This site on holo-[acyl-carrier-protein] synthase posed a problem of mixed chemistry: it placed aromatic and sulfur-containing side chains, which are best kept from water, close to charged arginines, which are costly to bury unpaired. This account describes structures and binding outcomes that were computed, and none of them came from an assay.

Target sequence: MRSPSAGRAGRPHERPGRMIIGIGVDLCSVEHIGGVIERCGQRFLDRCFTEREQAECGTGPSMVKRYAARFAAKEALMKAVGLGWTGGMRFIDVSVHHSEKGKPSLILEGFAAEYAAGLGATSAHVTLSHEKDMAIAVVILEGP

Starting binder sequence: MRIYSFSEMKEIIAEFGSDSGKEALEKFEEKENNGEPFTEGEEEMLEILIMLAEVYEEEFENR

The binder, a 63-residue miniprotein, used mainly its third helix. Its Met45, Ile48, Leu49 and Leu52 lay against a nonpolar patch around the target's Trp85, while its Glu44, Glu47, Glu54 and Glu58 paired with the target's Arg39, Arg43, Arg47 and Arg90. Each variant was made from the running best and compared with it.

Met45His with Met51Gln was predicted to bind far worse, and no reliable complex was obtained. On the binder's third helix, Met45 had packed against the target's Met78, Trp85, Met89 and Phe91, and Met51 against its Cys40 and Phe44. Both replacements were more polar, which probably suited these oily surfaces poorly.

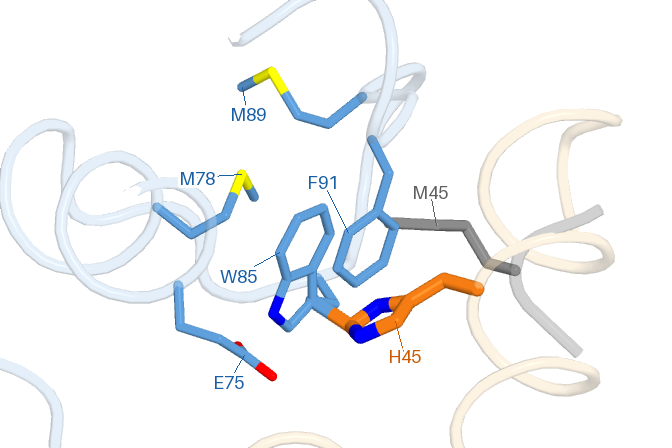
Met45His near the target's Met78, Trp85, Met89 and Phe91, with the old side chain gray, the new one orange and target residues blue. In every panel, a dashed line is a polar contact in that particular model; some don't hold up in repeat predictions, and the text doesn't count them.

Met45Glu with Glu47Arg was computed to be strongly unfavorable, again leaving the binder without a dependable placement. The first change brought a charge to the nonpolar patch. The second reversed a charge that had formed salt bridges with the target's Arg43 and Arg47. Either could have been enough.

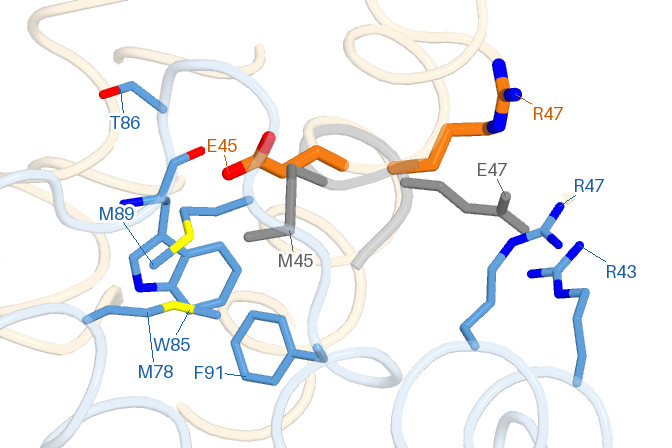
Met45Glu and Glu47Arg with the target's Arg43, Arg47, Met78, Trp85 and Phe91.

Gly41Ala with Glu54Asp improved predicted binding, and both changes, in the third helix, entered the running best. Gly41 had made no lasting contact, whereas alanine packed against Gly88 in the target's loop; alanine also generally stabilizes a helix more than glycine does. The shorter Asp54 kept the salt bridge to the target's Arg39. Elsewhere, the binder's Ser20 and Leu52 gained packing on the target's Met78 and Phe44, respectively. Neither change could be credited alone.

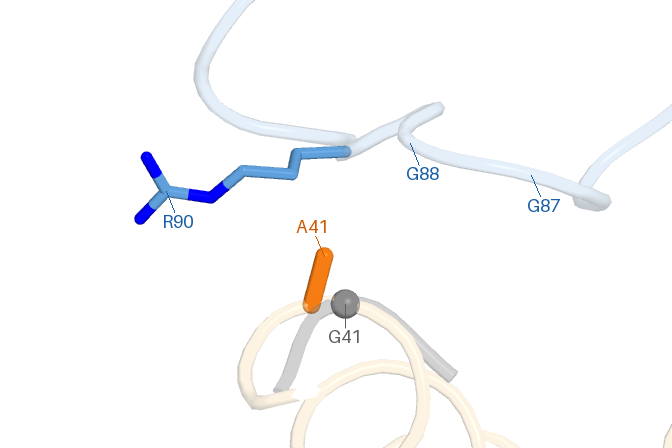
Gly41Ala beside the target's Gly87, Gly88 and Arg90.

Gly21Val with Glu47Arg greatly reduced predicted binding and gave no trustworthy arrangement of the chains. Gly21, in the binder's second helix, had only grazed the target's Trp85. The recurrence of Glu47Arg in a poor variant suggested repulsion from the target's Arg43 and Arg47, although the branched valine may also have strained its helix.

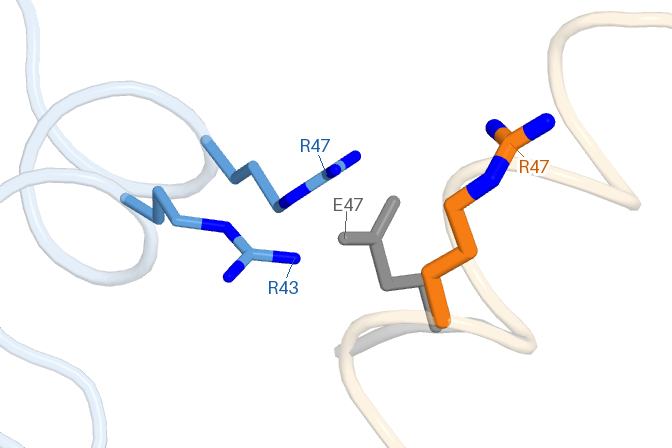
Glu47Arg opposite the target's Arg43 and Arg47.

Glu44Lys with Val55Ile was predicted to be highly deleterious. The binder's Glu44 had packed on the target's Arg47 and paired with its Arg90; lysine, sharing their charge, made no persistent contact. Farther along the helix, Ile55 still met the target's Gly35, Val36 and Arg39 but no longer its His32. The contacts made by the binder's Ala41 and Asp54 also disappeared, suggesting a disturbance along the helix.

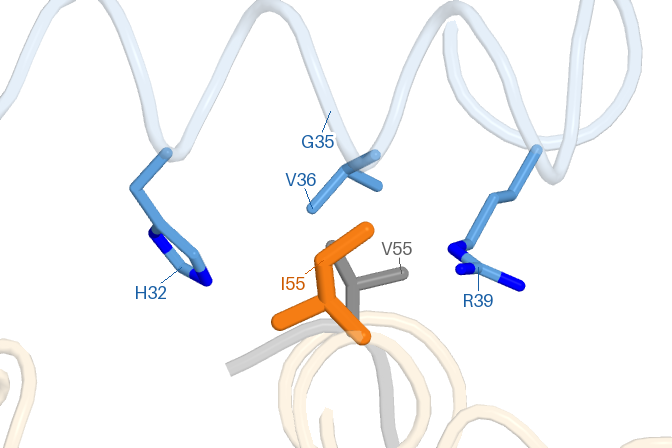
Val55Ile against the target's His32, Gly35, Val36 and Arg39.

Met45Leu with Glu47Thr was predicted to bind worse. Leucine preserved methionine's packing on the target's Trp85 and Phe91. Threonine touched the target's Arg47 but could not replace the salt bridges to it and to Arg43. Lost charge pairing was the likelier cause, and new hydrogen bonds from the binder's Ser20 and Lys27 evidently did not compensate.

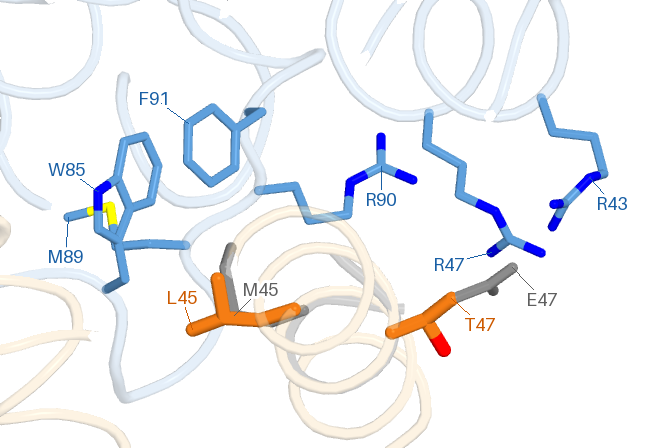
Met45Leu and Glu47Thr with the target's Arg43, Arg47, Trp85 and Phe91.

For Phe16Ser with Ala24Met, predicted binding was reduced. Phe16, in the binder's first helix, had rested on the target's His32 and Phe71, and the small serine reached neither. In the second helix, Met24 met the target's Met78 instead of Trp85, and the binder's Ser20 lost its packing on both. The longer side chain may have displaced this helix.

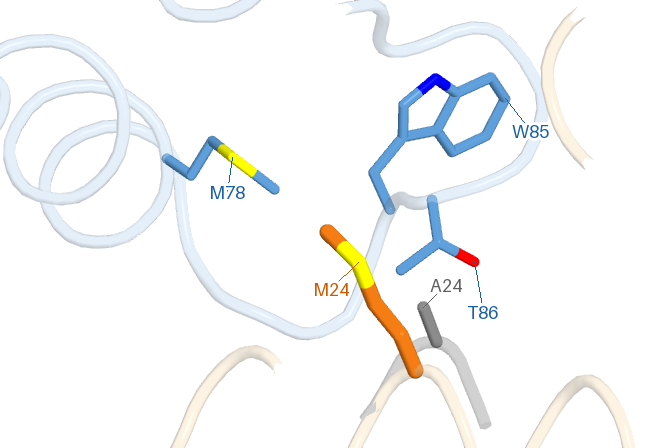
Ala24Met near the target's Met78, Trp85 and Thr86.

Glu44Ile with Glu58Gly was computed to be very unfavorable, and the complex could not be modelled with confidence. The changes removed salt bridges to the target's Arg90 and Arg39, respectively. Glycine could also have loosened the end of the binding helix, so charge was not the only possible explanation.

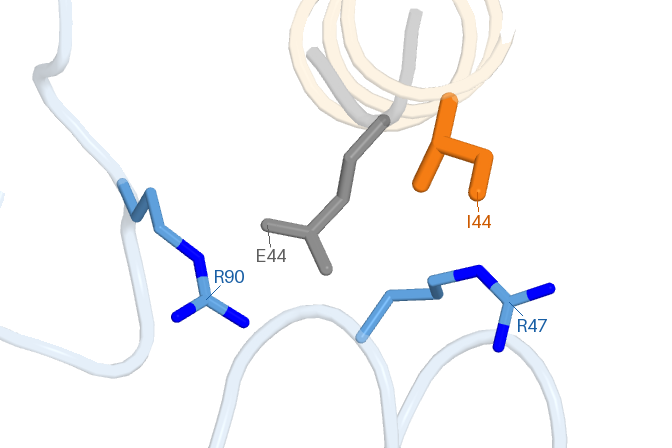
Glu44Ile beside the target's Arg47 and Arg90.

Ser20Asp with Glu57Met was predicted to be beneficial, and this variant became the running best. Ser20 had packed on the target's Met78, Gly84 and Trp85 and shared a backbone hydrogen bond with Trp85. Aspartate packed on Gly84 and the oppositely charged Lys79, but also lay near the target's like-charged Glu75. Binder position 57 made no steady contact before or after. The binder's Met45 gained packing on the target's Met78, Met89 and Arg90, which may have helped, but the changed residues' own contacts did not clearly explain the gain.

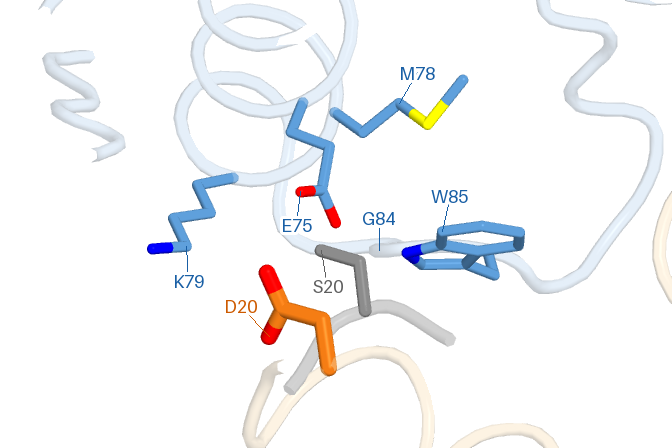
Ser20Asp among the target's Glu75, Met78, Lys79, Gly84 and Trp85.

With Leu49Val and Glu59Gln, the binder was predicted to bind worse. Valine still touched the target's Trp85, but the binder's neighboring Ile48 no longer did, perhaps because the shorter side chain altered the fit around the ring. Near the end of the helix, Gln59 traded glutamate's hydrogen bond to the target's His32 for one to the backbone of its Glu31. The hydrogen bond from the binder's Ser18 to the target's Glu75 was also lost.

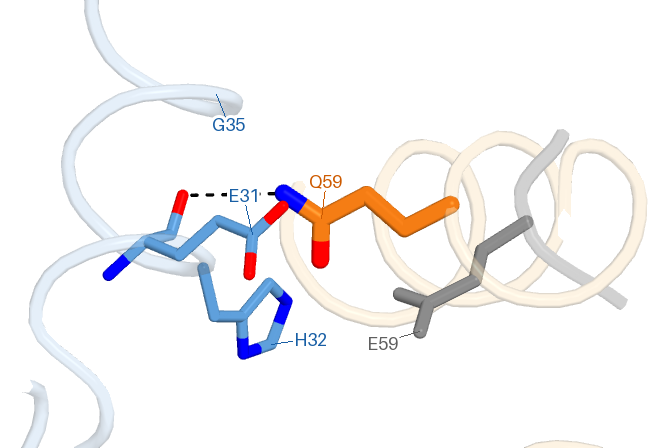
Glu59Gln near the target's Glu31, His32 and Gly35.

Gly21Trp with Glu44Gln left predicted binding essentially unchanged, and the running best was retained. Where glycine had offered almost nothing, tryptophan packed on the target's His32 and Trp85 and hydrogen-bonded to its Glu75. Gln44 kept the packing on the target's Arg47 but lost the salt bridge to Arg90, and the binder's Glu58 lost its pairing with the target's Arg39. Gains and losses may have cancelled; in this setting, at least, those salt bridges were dispensable.

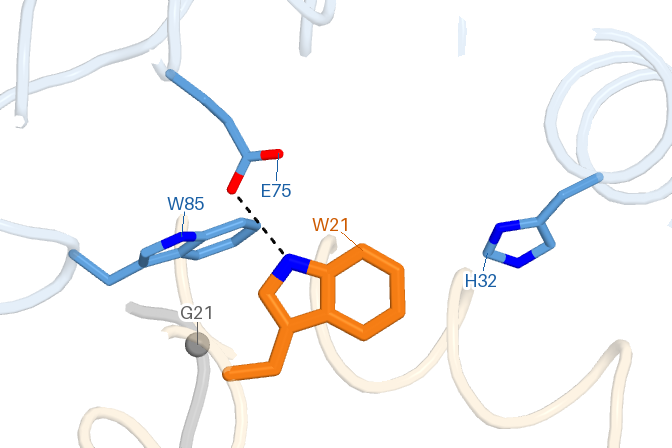
Gly21Trp with the target's His32, Glu75 and Trp85.

Ala24Tyr with Leu49Phe caused a large reduction in predicted binding. Both binder positions had packed on the target's Trp85. Tyrosine still did, but phenylalanine held no stable contact, and the binder's Met45 came away from the target's Met78, Met89 and Arg90. The added rings probably crowded a space that smaller side chains had fitted.

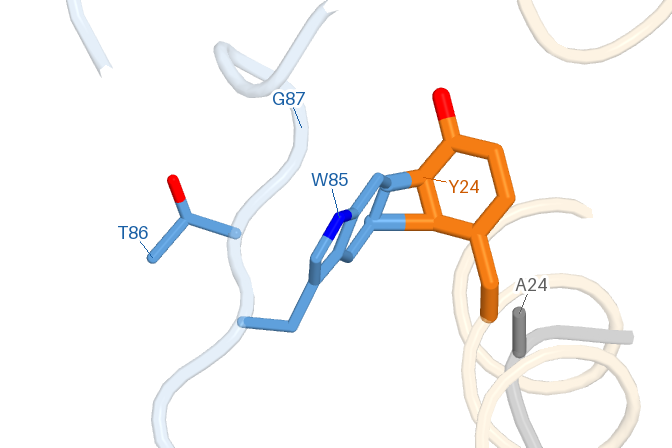
Ala24Tyr beside the target's Trp85, Thr86 and Gly87.

Ala24Asp with Ala41Asn was predicted to bind much worse. Asp24 gave up packing on the target's Trp85, hydrogen-bonding to its backbone and touching Gly84 and Thr86 instead. Asn41 kept alanine's contact with the target's Arg90 but not with Gly88, and the binder's Glu44 lost its salt bridge. Larger, polar groups appeared to fit this loop less well than methyl groups, despite the new hydrogen bond.

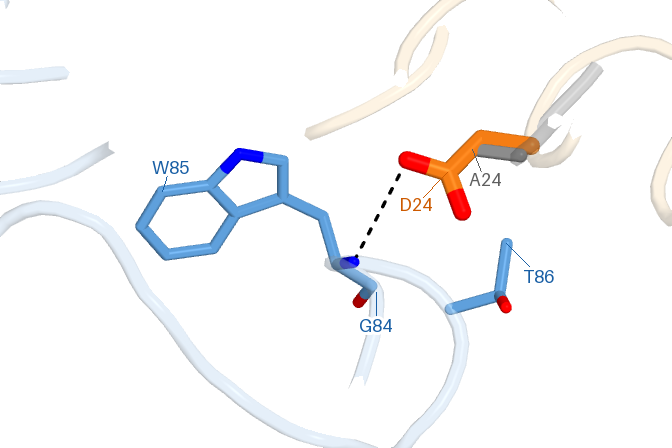
Ala24Asp against the target's Gly84, Trp85 and Thr86.

Glu42Arg with Glu47Phe was predicted to be severely deleterious, yielding no credible binding geometry. The binder's Glu42 had only brushed the target's Gly87, whereas its Glu47 had paired with the target's Arg43 and Arg47. An aromatic ring can stack on arginine but cannot balance its charge, and Glu42Arg added positive charge facing an already basic site.

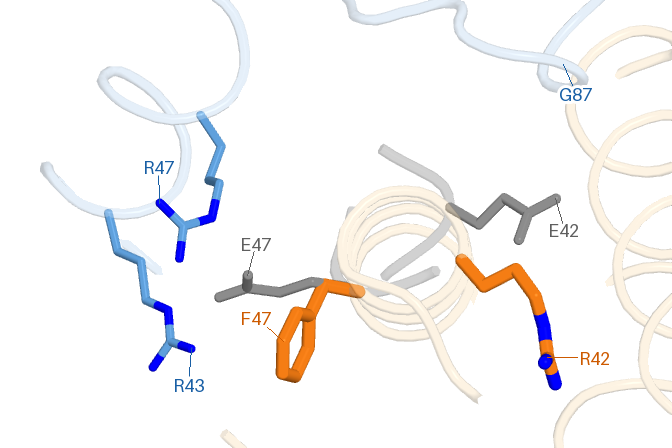
Glu42Arg and Glu47Phe with the target's Arg43, Arg47 and Gly87.

Phe16Tyr with Tyr56Phe was predicted to bind better, and both changes were carried into the running best. In effect, a hydroxyl moved from the binder's third helix to its first. Phe16 had by now only a marginal contact with the target's His32, while Tyr16 packed against it; Phe56 kept the packing that tyrosine had made there. Closer aromatic contact with the histidine was a plausible reason, although the changes were not tested separately.

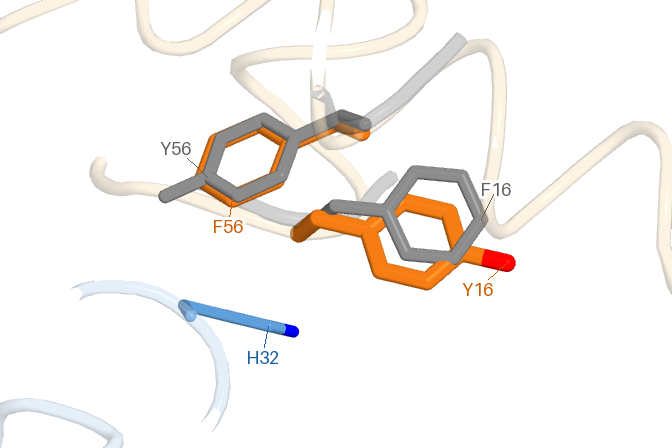
Phe16Tyr and Tyr56Phe around the target's His32.

Phe28Glu with Val55Met sharply reduced predicted binding. Phe28, in the binder's second helix, had lightly touched the target's Trp85, and glutamate made no regular contact. Met55 left valine's place on the target's Gly35 and Val36 for His32, from which the binder's Tyr16 withdrew. As with isoleucine earlier, a larger residue may have fitted poorly here, though losing Phe28 could also have weakened the binder's fold.

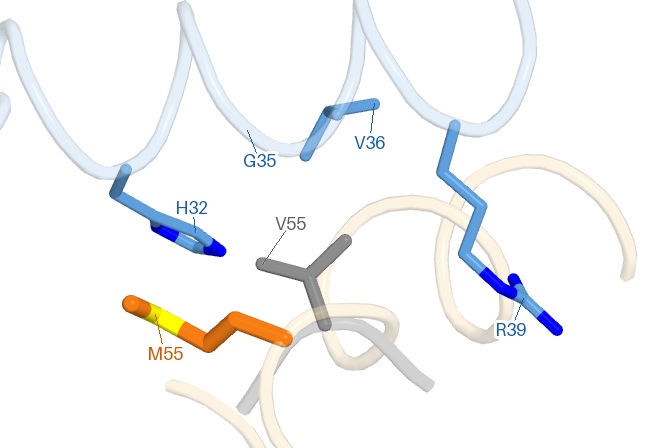
Val55Met with the target's His32, Gly35, Val36 and Arg39.

Ile48Phe with Glu59Asn was computed to be highly unfavorable, with no well-defined complex. The binder's Ile48 had sat among the target's Arg47, Cys48, Trp85 and Phe91, where a rigid ring may have been too large. The shorter Asn59 may also have been unable to keep glutamate's hydrogen bond to the target's His32.

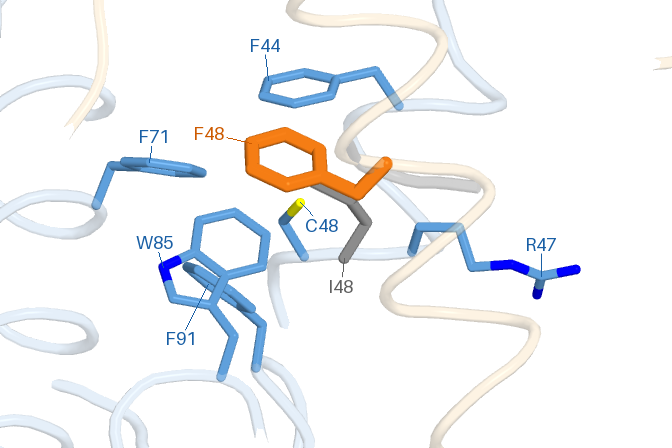
Ile48Phe among the target's Phe44, Arg47, Cys48, Phe71, Trp85 and Phe91.

For Glu47Leu with Glu58Arg, predicted binding fell steeply. Leucine packed on the target's Arg47 but formed no salt bridge with it or with Arg43. The binder's Arg58 still touched the target's Arg39, now setting like charges together where opposite ones had paired. The binder's Tyr16 and Glu59 also lost contact with the target's His32. Poorer charge matching was the likely cause.

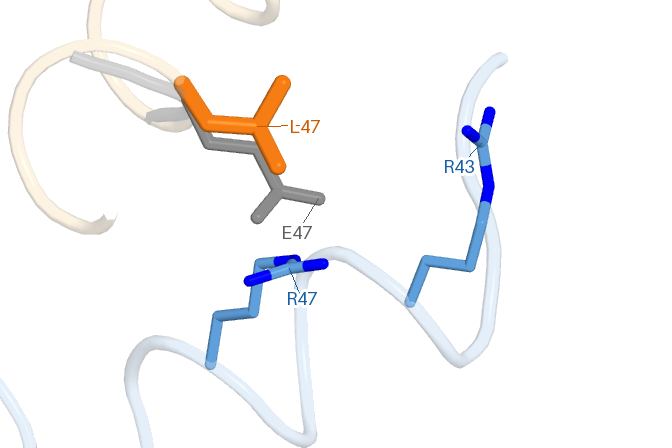
Glu47Leu opposite the target's Arg43 and Arg47.

The best design overall carried Phe16Tyr, Ser20Asp, Gly41Ala, Glu54Asp, Tyr56Phe and Glu57Met. It was predicted to bind far better than the starting design, with a confidently modelled interface.

Final binder sequence: MRIYSFSEMKEIIAEYGSDDGKEALEKFEEKENNGEPFTEAEEEMLEILIMLADVFMEEFENR

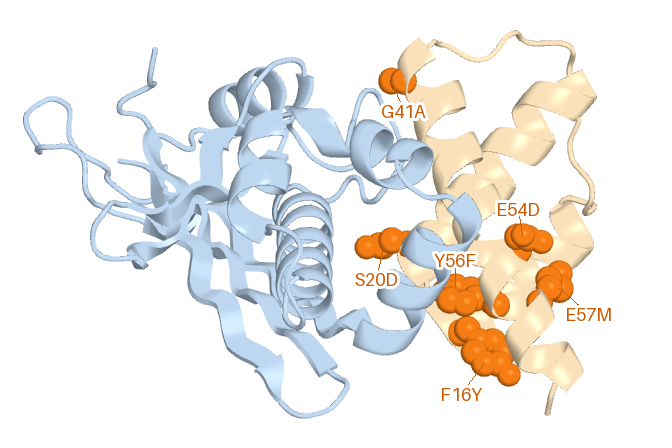
The final complex, with the target pale blue, the binder pale orange and side chains that differ from the start as orange spheres.

Because changes always came in pairs, preferences at single positions remained inferences. The predictions favored a nonpolar center of moderate bulk: the binder's Met45, Ile48, Leu49 and Leu52 on the patch around the target's Trp85, and Met51 on its Cys40 and Phe44. They favored compact side chains where the target came close, with alanine at binder positions 24 and 41 against the loop and valine at 55 against the target's Gly35 and Val36. Aromatic residues at binder positions 16 and 56, with a hydrogen bond from Glu59, suited the target's His32.

Around this center, the predictions favored acids facing the target's arginines. The most consistent case was the binder's Glu47, as every variant replacing it was predicted to bind worse. The binder's Asp54 and Glu58 served the target's Arg39, and its Glu44 served Arg90, although glutamine at 44 was tolerated alongside Trp21. The predictions argued against positive charges opposite these arginines, polar residues on the nonpolar patch, and bulky side chains at binder positions 24, 48, 49 and 55.